Side-chain replacements in a nanobody modelled against an IS110-family transposase

The target was a transposase IS116/IS110/IS902 C-terminal domain-containing protein, or one domain of it: MRVQEKCRLAAPENDYIKESCQKAIDFFNSQIDELNDSIQKIIDGNPELQKRQKIIRTVPGIGIKLSQDFVCLMPELGHLNKKEVASLAGVAPHPKESGKTIGYRRITGGRSNVRRKLFTAAMAAAKSKSALGAFYSKLVESGKKKMVAITALMRKIIVIANARLKEAINLHI

The starting binder was a nanobody of 115 residues: QLQLVESGGGLVQAGGSMRLSCAASRNILAFLWGWHRQAPGKQRELVAKIFNDFWFFADSVKGRFTISRDNTKNTVYLQMNSLKVEDTAVYYCAAIQFYQFKGYWGQGTQVTVSS

Predicted structure:
């Protein structure tokens, strides 16, 4: 969208509008930066959140900003089995069937925003020189479409993050 | 620090029902909860867990047990129906706060199912 908007605003008589749009973009980016700094200050002030963020950051594709997102959006991470974590993150290949599975419901609102953050992490991991990058490359080389391979990588990332947190937790529910 | 106190255990006839309670010493909104049990000579096993709107049950209790919570009373419940002799055990509640790495156990409550 931003690229398309810049192209349409390239005409000379639109310079005034182009400046106004850029000022709005700069303002919103500044507000986002202030909010992210505030979130990081909260994490830095809590040793448990710091430890959680540090562990999540060890997963290829998850940098500092994405680790903030996972700390905030998935408090359940570390407490789930592989199927549960994939389902909650919206990356399970087949959601659990109703009627046969007793005792759970998916968190609908959390899934969509977590899935978007996982897509960003997978794109970064796919280009990395990690085992996750190699995993992605092997799937594409075997004939999988890129989006199929990215979805598989999204699932692998969240499963690894969950497992690493689980190793640090002293009581598994 | 969090204290967990189980209650509601005792003796019940096979086929009967019983409700266990786990009362927390403070607000439970940000906690993951589990019920475990340990039969004589056996390892402690997960029976049920609840977090947010999710709950899970061991295969041995599916369809017979339900788990719920009352946030106004800081209490989690395990409703046990159609009890069998093999359900005889000490039942423990466990909790861990979201984002925490240390969890807490209750003292346990005995459930005895007689035939």
């Amino acid at each position: 969208m931003r690229v398309q908007e810049k192209c349409r605003l390239a005409a000379p008589e639109n310079d005034y509008i182009k400046e106004s749009c850029q000022k709005a973009i700069d303002f919103f980016n500044s507000q986002i930066d202030e909010l992210n700094d505030s979130i990081q200050k909260i994490i830095d002030g809590n040793p448990e959140l710091q430890k959680r963020q540090k562990i999540i950051r060890t997963v290829p594709g998850i940098g500092i900003k994405l680790s903030q997102d996972f700390v905030c959006l998935m408090p359940e991470l570390g407490h789930l089995n592989k199927k549960e974590v994939a389902s909650l993150a919206g990356v399970a290949p087949h959601p659990k069937e109703s009627g046969k599975t007793i005792g759970y419901r998916r968190i609908t609102g959390g899934r969509s925003n977590v899935r978007r953050k996982l897509f960003t992490a997978a794109m970064a991991a796919a280009k990395s020189k990690s085992a996750l990058g190699a995993f992605y490359s092997k799937l594409v080389e075997s004939g999988k479409k890129k989006m199929v391979a990215i979805t598989a990588l999204m699932r692998k990332i969240i499963v690894i993050a969950n497992a690493r947190l689980k190793e640090a937790i002293n009581l598994h529910i | 620090q969090l204290q967990l106190v189980e209650s509601g255990g005792g003796l019940v006839q096979a086929g009967g029902s019983m409700r266990l309670s786990c009362a927390a010493s403070r607000n439970i909104l940000a906690f993951l909860w589990g019920w475990h049990r340990q039969a004589p000579g056996k390892q402690r096993e997960l029976v049920a867990k609840i977090f947010n709107d999710f709950w899970f049950f061991a295969d041995s209790v599916k369809g017979r047990f339900t788990i719920s919570r009352d946030n106004t009373k800081n209490t989690v419940y395990l409703q046990m129906n159609s009890l069998k002799v093999e359900d005889t055990a000490v039942y423990y509640c466990a909790a861990i706060q979201f984002y925490q790495f240390k969890g807490y156990w209750g003292q346990g409550t005995q459930v005895t199912v007689s035939s």

Residues are numbered sequentially along each chain, without an antibody numbering scheme. All structures and binding effects here were computed, and would need confirming by experiment.

The site combined helices and loops. The binder's CDR3 lay against helical target residues including E48, R52 and I55, and reached the target's tail, I169 to I173, which also met the binder's framework. CDR1 touched target H79 and I173, while CDR2 stretched from target E76 and E84 to target I102, G103 and Y104. Each trial was compared with the working design, the best binder up to that point.

Given W55->T, F98->Y and K102->N in the first trial, the binder was predicted to bind far worse. In CDR2, W55 had rested on target G103 and Y104, with a backbone hydrogen bond to the glycine. In CDR3, F98 had touched target P75, and K102 target N170. The variant could not be placed reliably, so its contacts were unknown.

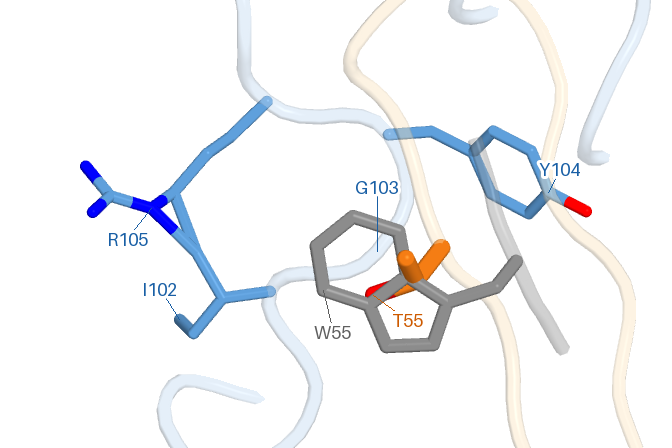
Binder W55->T near target I102, G103, Y104 and R105, with the old side chain gray, the new one orange and target residues blue. Dashes in these pictures mark polar contacts in a single prediction; a bond that most other predictions lack is treated as absent in the text.

The second trial considered N52->P, F54->L and F57->A, all in CDR2. Predicted affinity was about the same, and the working design was retained. Proline gave up a hydrogen bond to target E76, leucine left target Y104 and only grazed L88, and alanine lost the packing on target G103. These contacts seemed dispensable, or were offset as binder K49 and F51 engaged target H79.

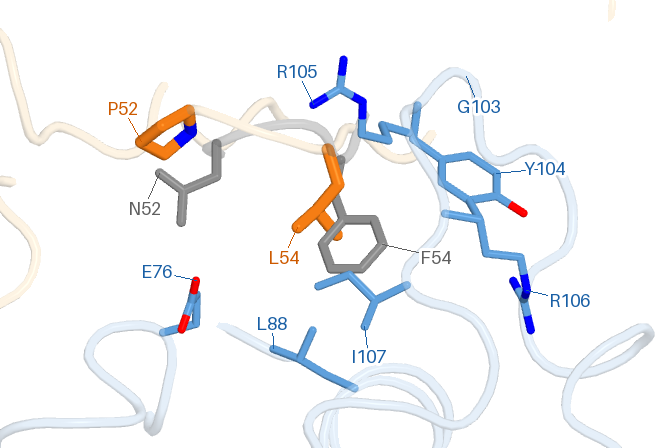
Binder F54->L and N52->P, with target E76, L88 and Y104.

The third trial examined A94->L, F101->V and Y104->R in CDR3. Modelled binding was greatly diminished. Binder F101 had nestled among target I55, L165, A168, I169, E48, K51 and R52, a pocket that valine would probably underfill. However, binder A94 had also packed against target L171, which binder Y104 brushed, and no dependable structure emerged to show what had failed.

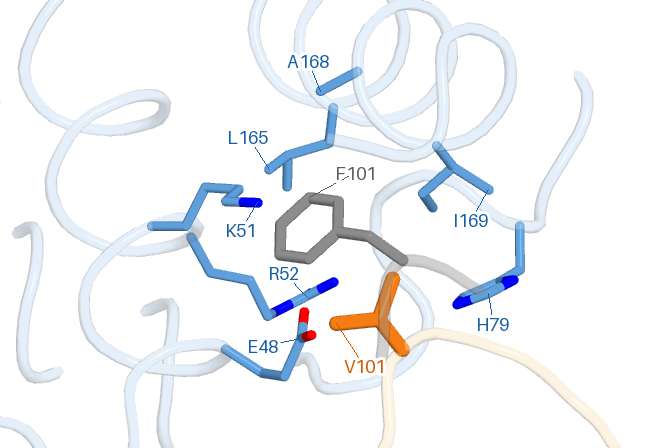
Binder F101->V among target E48, K51, R52, L165, A168 and I169.

With F57->I, A95->I and Q100->H in the fourth trial, the binder was expected to bind worse. Its F57 had contacted target G103, while in CDR3, A95 had skimmed target I173 and Q100 had leaned on target E48. The variant's position was uncertain, and these modest contacts did not explain the loss.

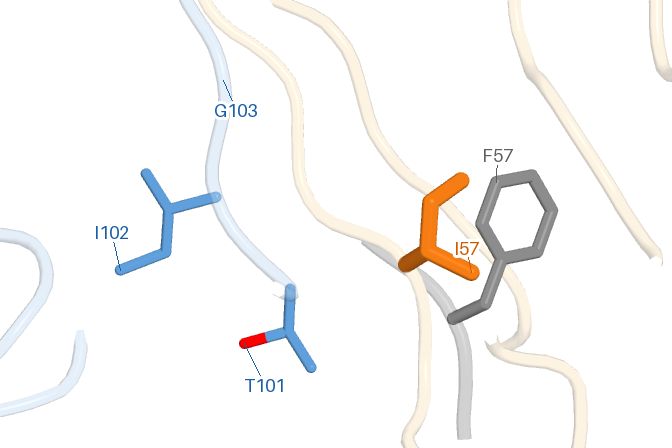
Binder F57->I beside target T101, I102 and G103.

The fifth trial considered F98->Y and G103->P in CDR3. Computed affinity fell sharply, and no trustworthy arrangement was found. The backbone of binder G103 had hydrogen-bonded to target N170. Proline restricts the backbone and lacks an amide hydrogen, so it may have distorted the loop, although the hydroxyl added near target P75 could also have contributed.

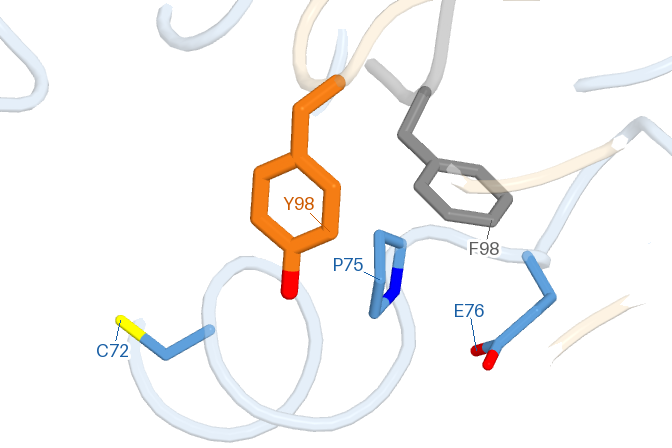
Binder F98->Y beside target C72, P75 and E76.

The sixth trial examined F56->M, F101->Y and K102->T. Predicted binding was diminished, with the new contacts unresolved. Binder F56 had lain against target Y104, and K102 against target N170. Methionine removed an aromatic partner for that tyrosine. At binder position 101 the ring survived, but its new hydroxyl may have suited the partly hydrophobic pocket poorly.

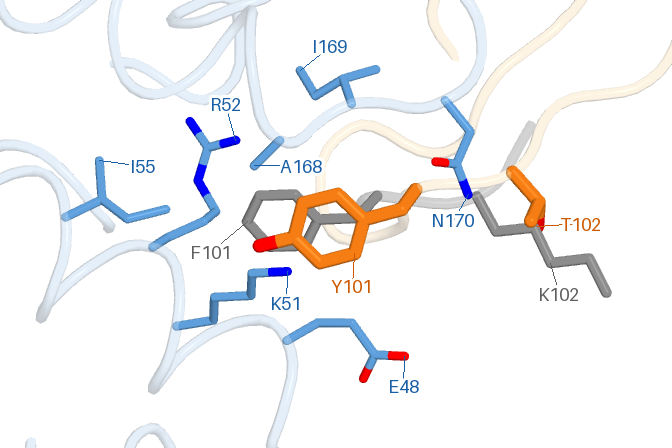
Binder F101->Y and K102->T, with target E48, R52, I55, I169 and N170.

Given L32->Q, F98->M and Y104->I in the seventh trial, the binder was predicted to bind worse. In CDR1, glutamine kept the packing on target H79 and I173 and added a hydrogen bond to H79. Methionine still met target P75, and isoleucine still brushed target L171. Elsewhere, binder D53 gained a backbone hydrogen bond with target R105, while binder Y99 lost its bond to the backbone of target V71. New hydrogen bonds thus did not guarantee improvement.

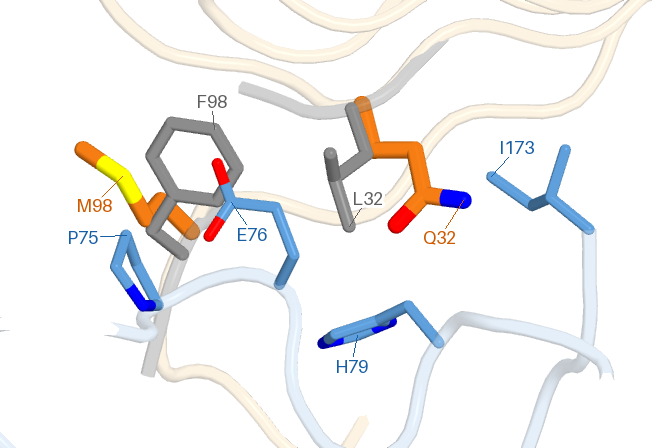
Binder L32->Q and F98->M, with target P75, E76, H79 and I173.

The eighth trial considered K49->M and F101->T. Expected affinity was greatly lowered, and the complex could not be modelled with confidence. In CDR2, K49 had formed a salt bridge with target E84 and a hydrogen bond to the backbone of target I173, neither of which a methionine side chain could reproduce. Threonine offered the F101 pocket only a small, polar group. Either change might have been costly.

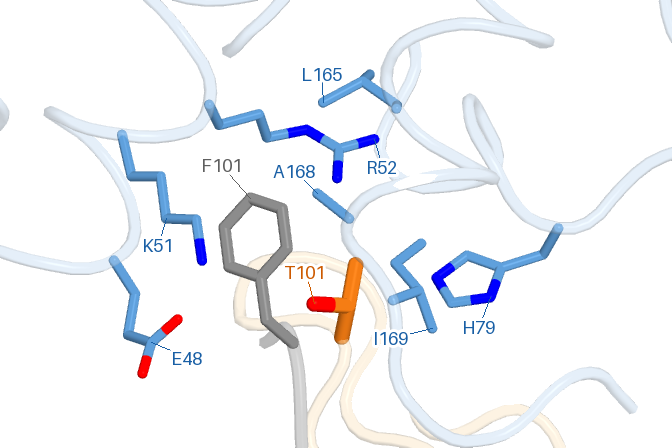
Binder F101->T laid onto the earlier design's pose, with target E48, R52, L165 and I169.

The ninth trial examined K49->E, W55->L and Y104->H. Computed binding was much weakened, and no reliable placement emerged. Reversing the charge at binder position 49 plausibly turned attraction to target E84 into repulsion. That effect could not be separated from losing the tryptophan against target G103 and Y104, or the tyrosine near target L171.

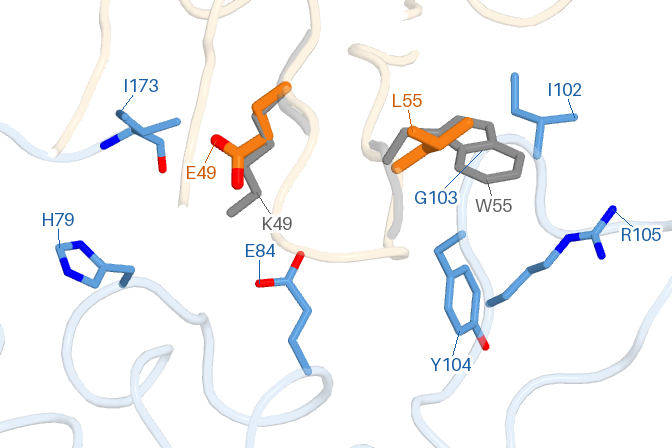
Binder K49->E and W55->L laid onto the earlier design's pose, with target E84, G103, Y104 and I173.

With F51->V and F56->N in the tenth trial, the binder was expected to bind better. In CDR2, valine kept the packing on target E76 and L80 and added H79, while binder N52 settled against target E76. Asparagine gave up target Y104 for light contact with target N81, E84, T101 and I102. Smaller side chains may have let the loop sit closer, though neither was tested alone. Both replacements entered the working design.

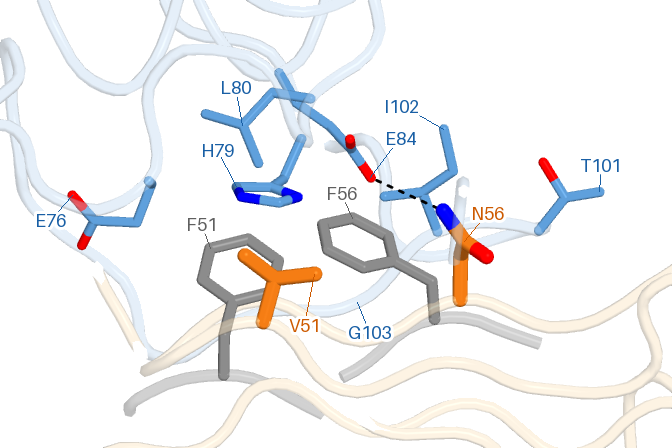
Binder F51->V and F56->N, with target E76, H79, L80, E84 and T101.

The eleventh trial considered Q100->R, G103->M and Y104->F in CDR3. Predicted affinity dropped far below that of the new working design. Binder Q100 had rested on target E48, and the other two residues had only grazed target L171. Arginine might have been expected to suit the glutamate, but no credible complex resulted. Replacing the glycine may have cost the loop a shape it needed.

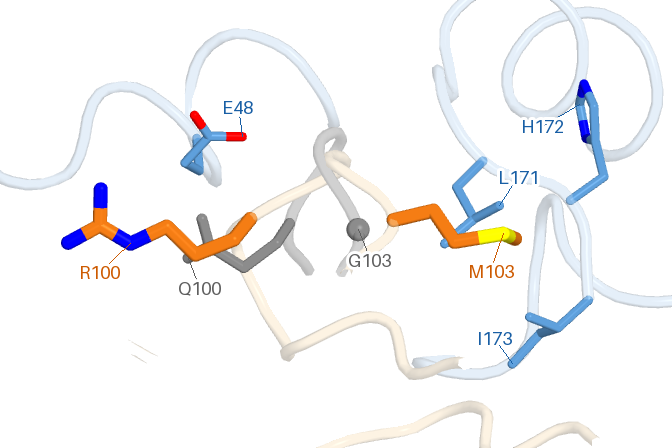
Binder Q100->R and G103->M laid onto the earlier design's pose, with target E48, L171, H172 and I173.

The twelfth trial examined I28->T and L32->T in CDR1 with D53->R in CDR2. Modelled binding was greatly enhanced, and all three joined the working design. Binder position 28 made no lasting contact before or after. T32 kept the packing on target H79 and I173 and added a hydrogen bond to H79, as suits a small side chain with both methyl and hydroxyl groups. D53 had skimmed target G103 to R105, whereas R53 sat near the like charge of target R106, which did not explain a gain.

The surrounding contacts shifted too. The backbone of binder F98 gained a hydrogen bond to target R52, and binder N56 now hydrogen-bonded to target N81 and E84. Binder K49 lost its salt bridge with target E84 and approached target K166. The benefit may therefore have come from a broader resettling of the interface.

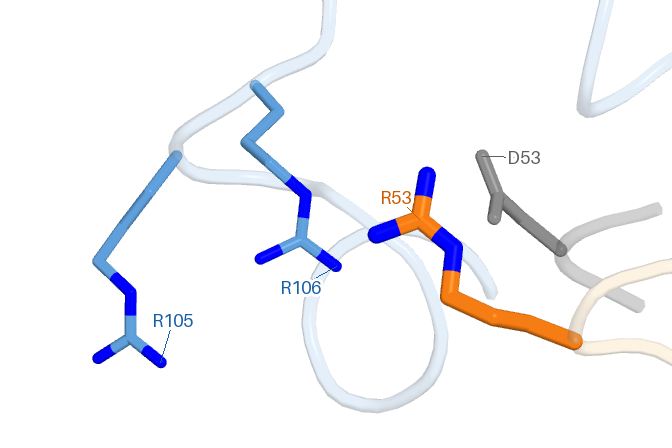
Binder D53->R beside target R105 and R106.

Given K49->A, Y99->K and F101->D in the thirteenth trial, the binder was predicted to bind far worse. Its K49 had hydrogen-bonded to the target backbone at H79 and I173, and its Y99 had covered target L49 and P75. The new geometry was uncertain, but alanine could not supply those bonds, and burying charges in place of two rings would probably be expensive.

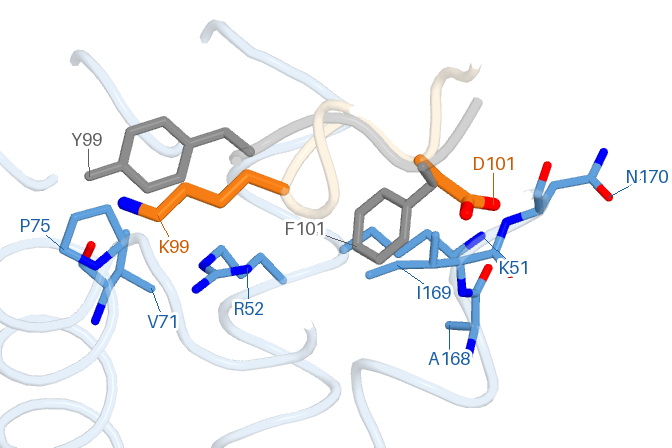
Binder F101->D and Y99->K laid onto the earlier design's pose, with target K51, R52, P75 and I169.

The fourteenth trial considered W55->R, N56->H and F98->N. Computed affinity was much lower. Arginine lost the tryptophan's faint contact with target E84, and histidine only brushed E84 where asparagine had bonded to it and to target N81. Binder F98 had packed against target P75, E76 and H79, with backbone hydrogen bonds to target R52 and H79, but N98 held no stable contact. The losses at positions 56 and 98 seemed the likelier causes.

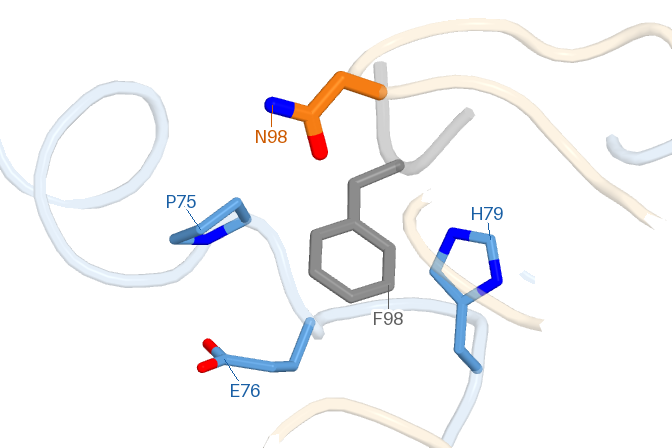
Binder F98->N beside target P75, E76 and H79.

The fifteenth trial examined R53->I, A95->Q and K102->G. Predicted binding was strongly diminished. Isoleucine exchanged the like-charge approach to target R106 for packing on target I107, seemingly a good trade, and the other two positions kept their light contacts with target L171 and N170. However, binder T32 stopped packing on target H79, and binder F98 lost its bond to target R52. These indirect losses may have outweighed the local gain.

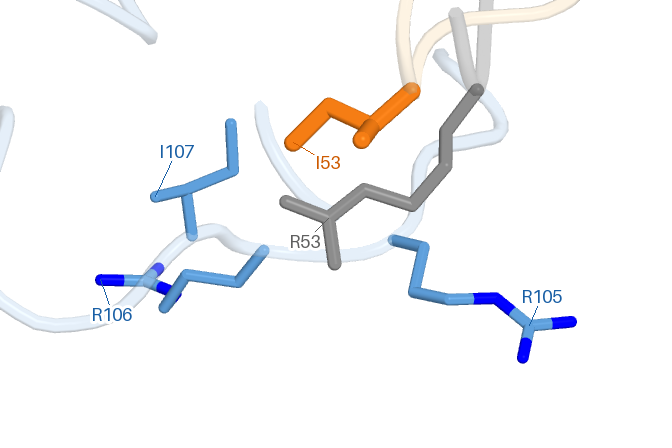
Binder R53->I beside target R105, R106 and I107.

With R53->W, N56->Y and F98->Y in the sixteenth trial, the binder was expected to bind far worse. Tryptophan lay against target L88 and I107, and binder K49 regained its salt bridge with target E84 while losing its bond to target I173. Binder Y56 lacked the hydrogen bonds to target N81 and E84, and Y98 retained only target P75. Extra hydrophobic contact apparently could not compensate.

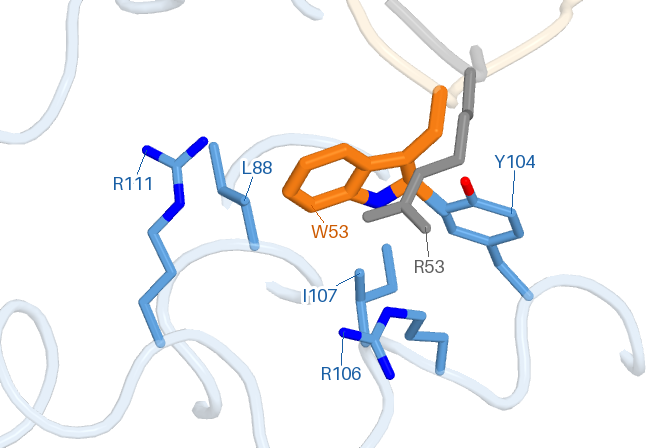
Binder R53->W among target L88, Y104, R106, I107 and R111.

The seventeenth trial considered N56->Y and G103->I. Modelled affinity fell steeply. Tyrosine lost the hydrogen bonds to target N81 and E84 and found no steady partner. Isoleucine grazed target I169 instead of N170 and L171, while binder T32, L46 and K49 each lost an interaction with target I173. The added bulk may have loosened the hold on the target's tail.

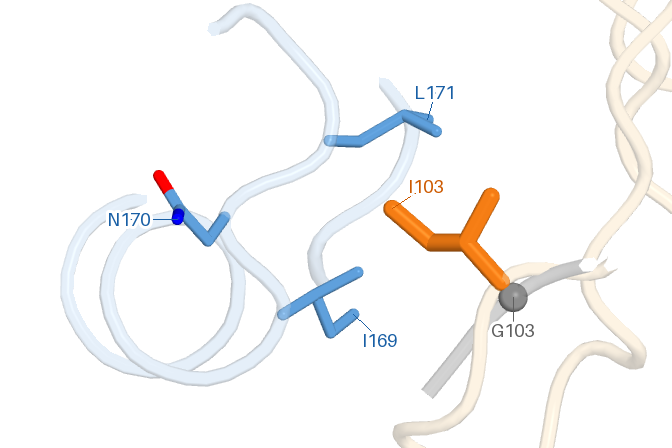
Binder G103->I beside target I169, N170 and L171.

The best design overall came from the twelfth trial and carried I28->T, L32->T, F51->V, D53->R and F56->N. It was predicted to bind far better than the starting binder, with a confidently modelled interface.

Its sequence was: QLQLVESGGGLVQAGGSMRLSCAASRNTLAFTWGWHRQAPGKQRELVAKIVNRFWNFADSVKGRFTISRDNTKNTVYLQMNSLKVEDTAVYYCAAIQFYQFKGYWGQGTQVTVSS

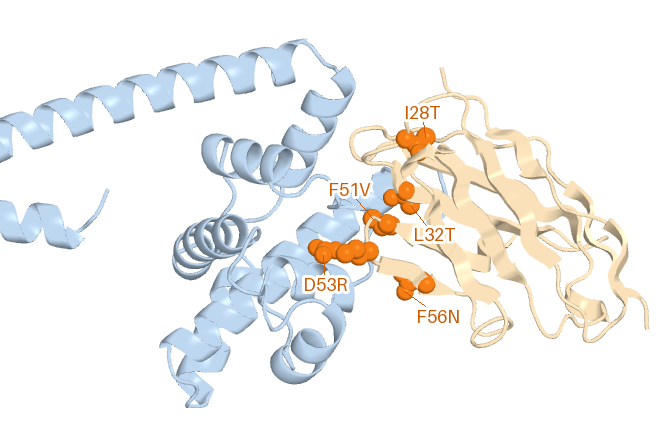
The whole final complex, with the target pale blue, the binder pale orange and side chains that differ from the start as orange spheres.

The predictions favored an aromatic CDR3. Binder F101 filled the pocket around target I55, L165 and I169, F98 covered target P75, E76 and H79, and Y99 met target L49 and P75. They also favored compact residues near target H79, with T32 able to hydrogen-bond and V51 to pack, and a short amide, N56, facing target N81 and E84. Binder K49 supplied hydrogen bonds to the target backbone, while the nonpolar L46, A94, I96 and W105 held the target's tail at L171 and I173. Binder T28 and R53 belonged to the favored combination, although their contacts did not show why.

The predictions disfavored every variant that replaced binder K49, F98, F101 or G103, or put a ring in place of N56. Because replacements always came in groups, these preferences remained inferences. They argued for keeping the aromatic anchors and the flexible glycine, and against adding bulk at the expense of contacts with target H79 and the tail.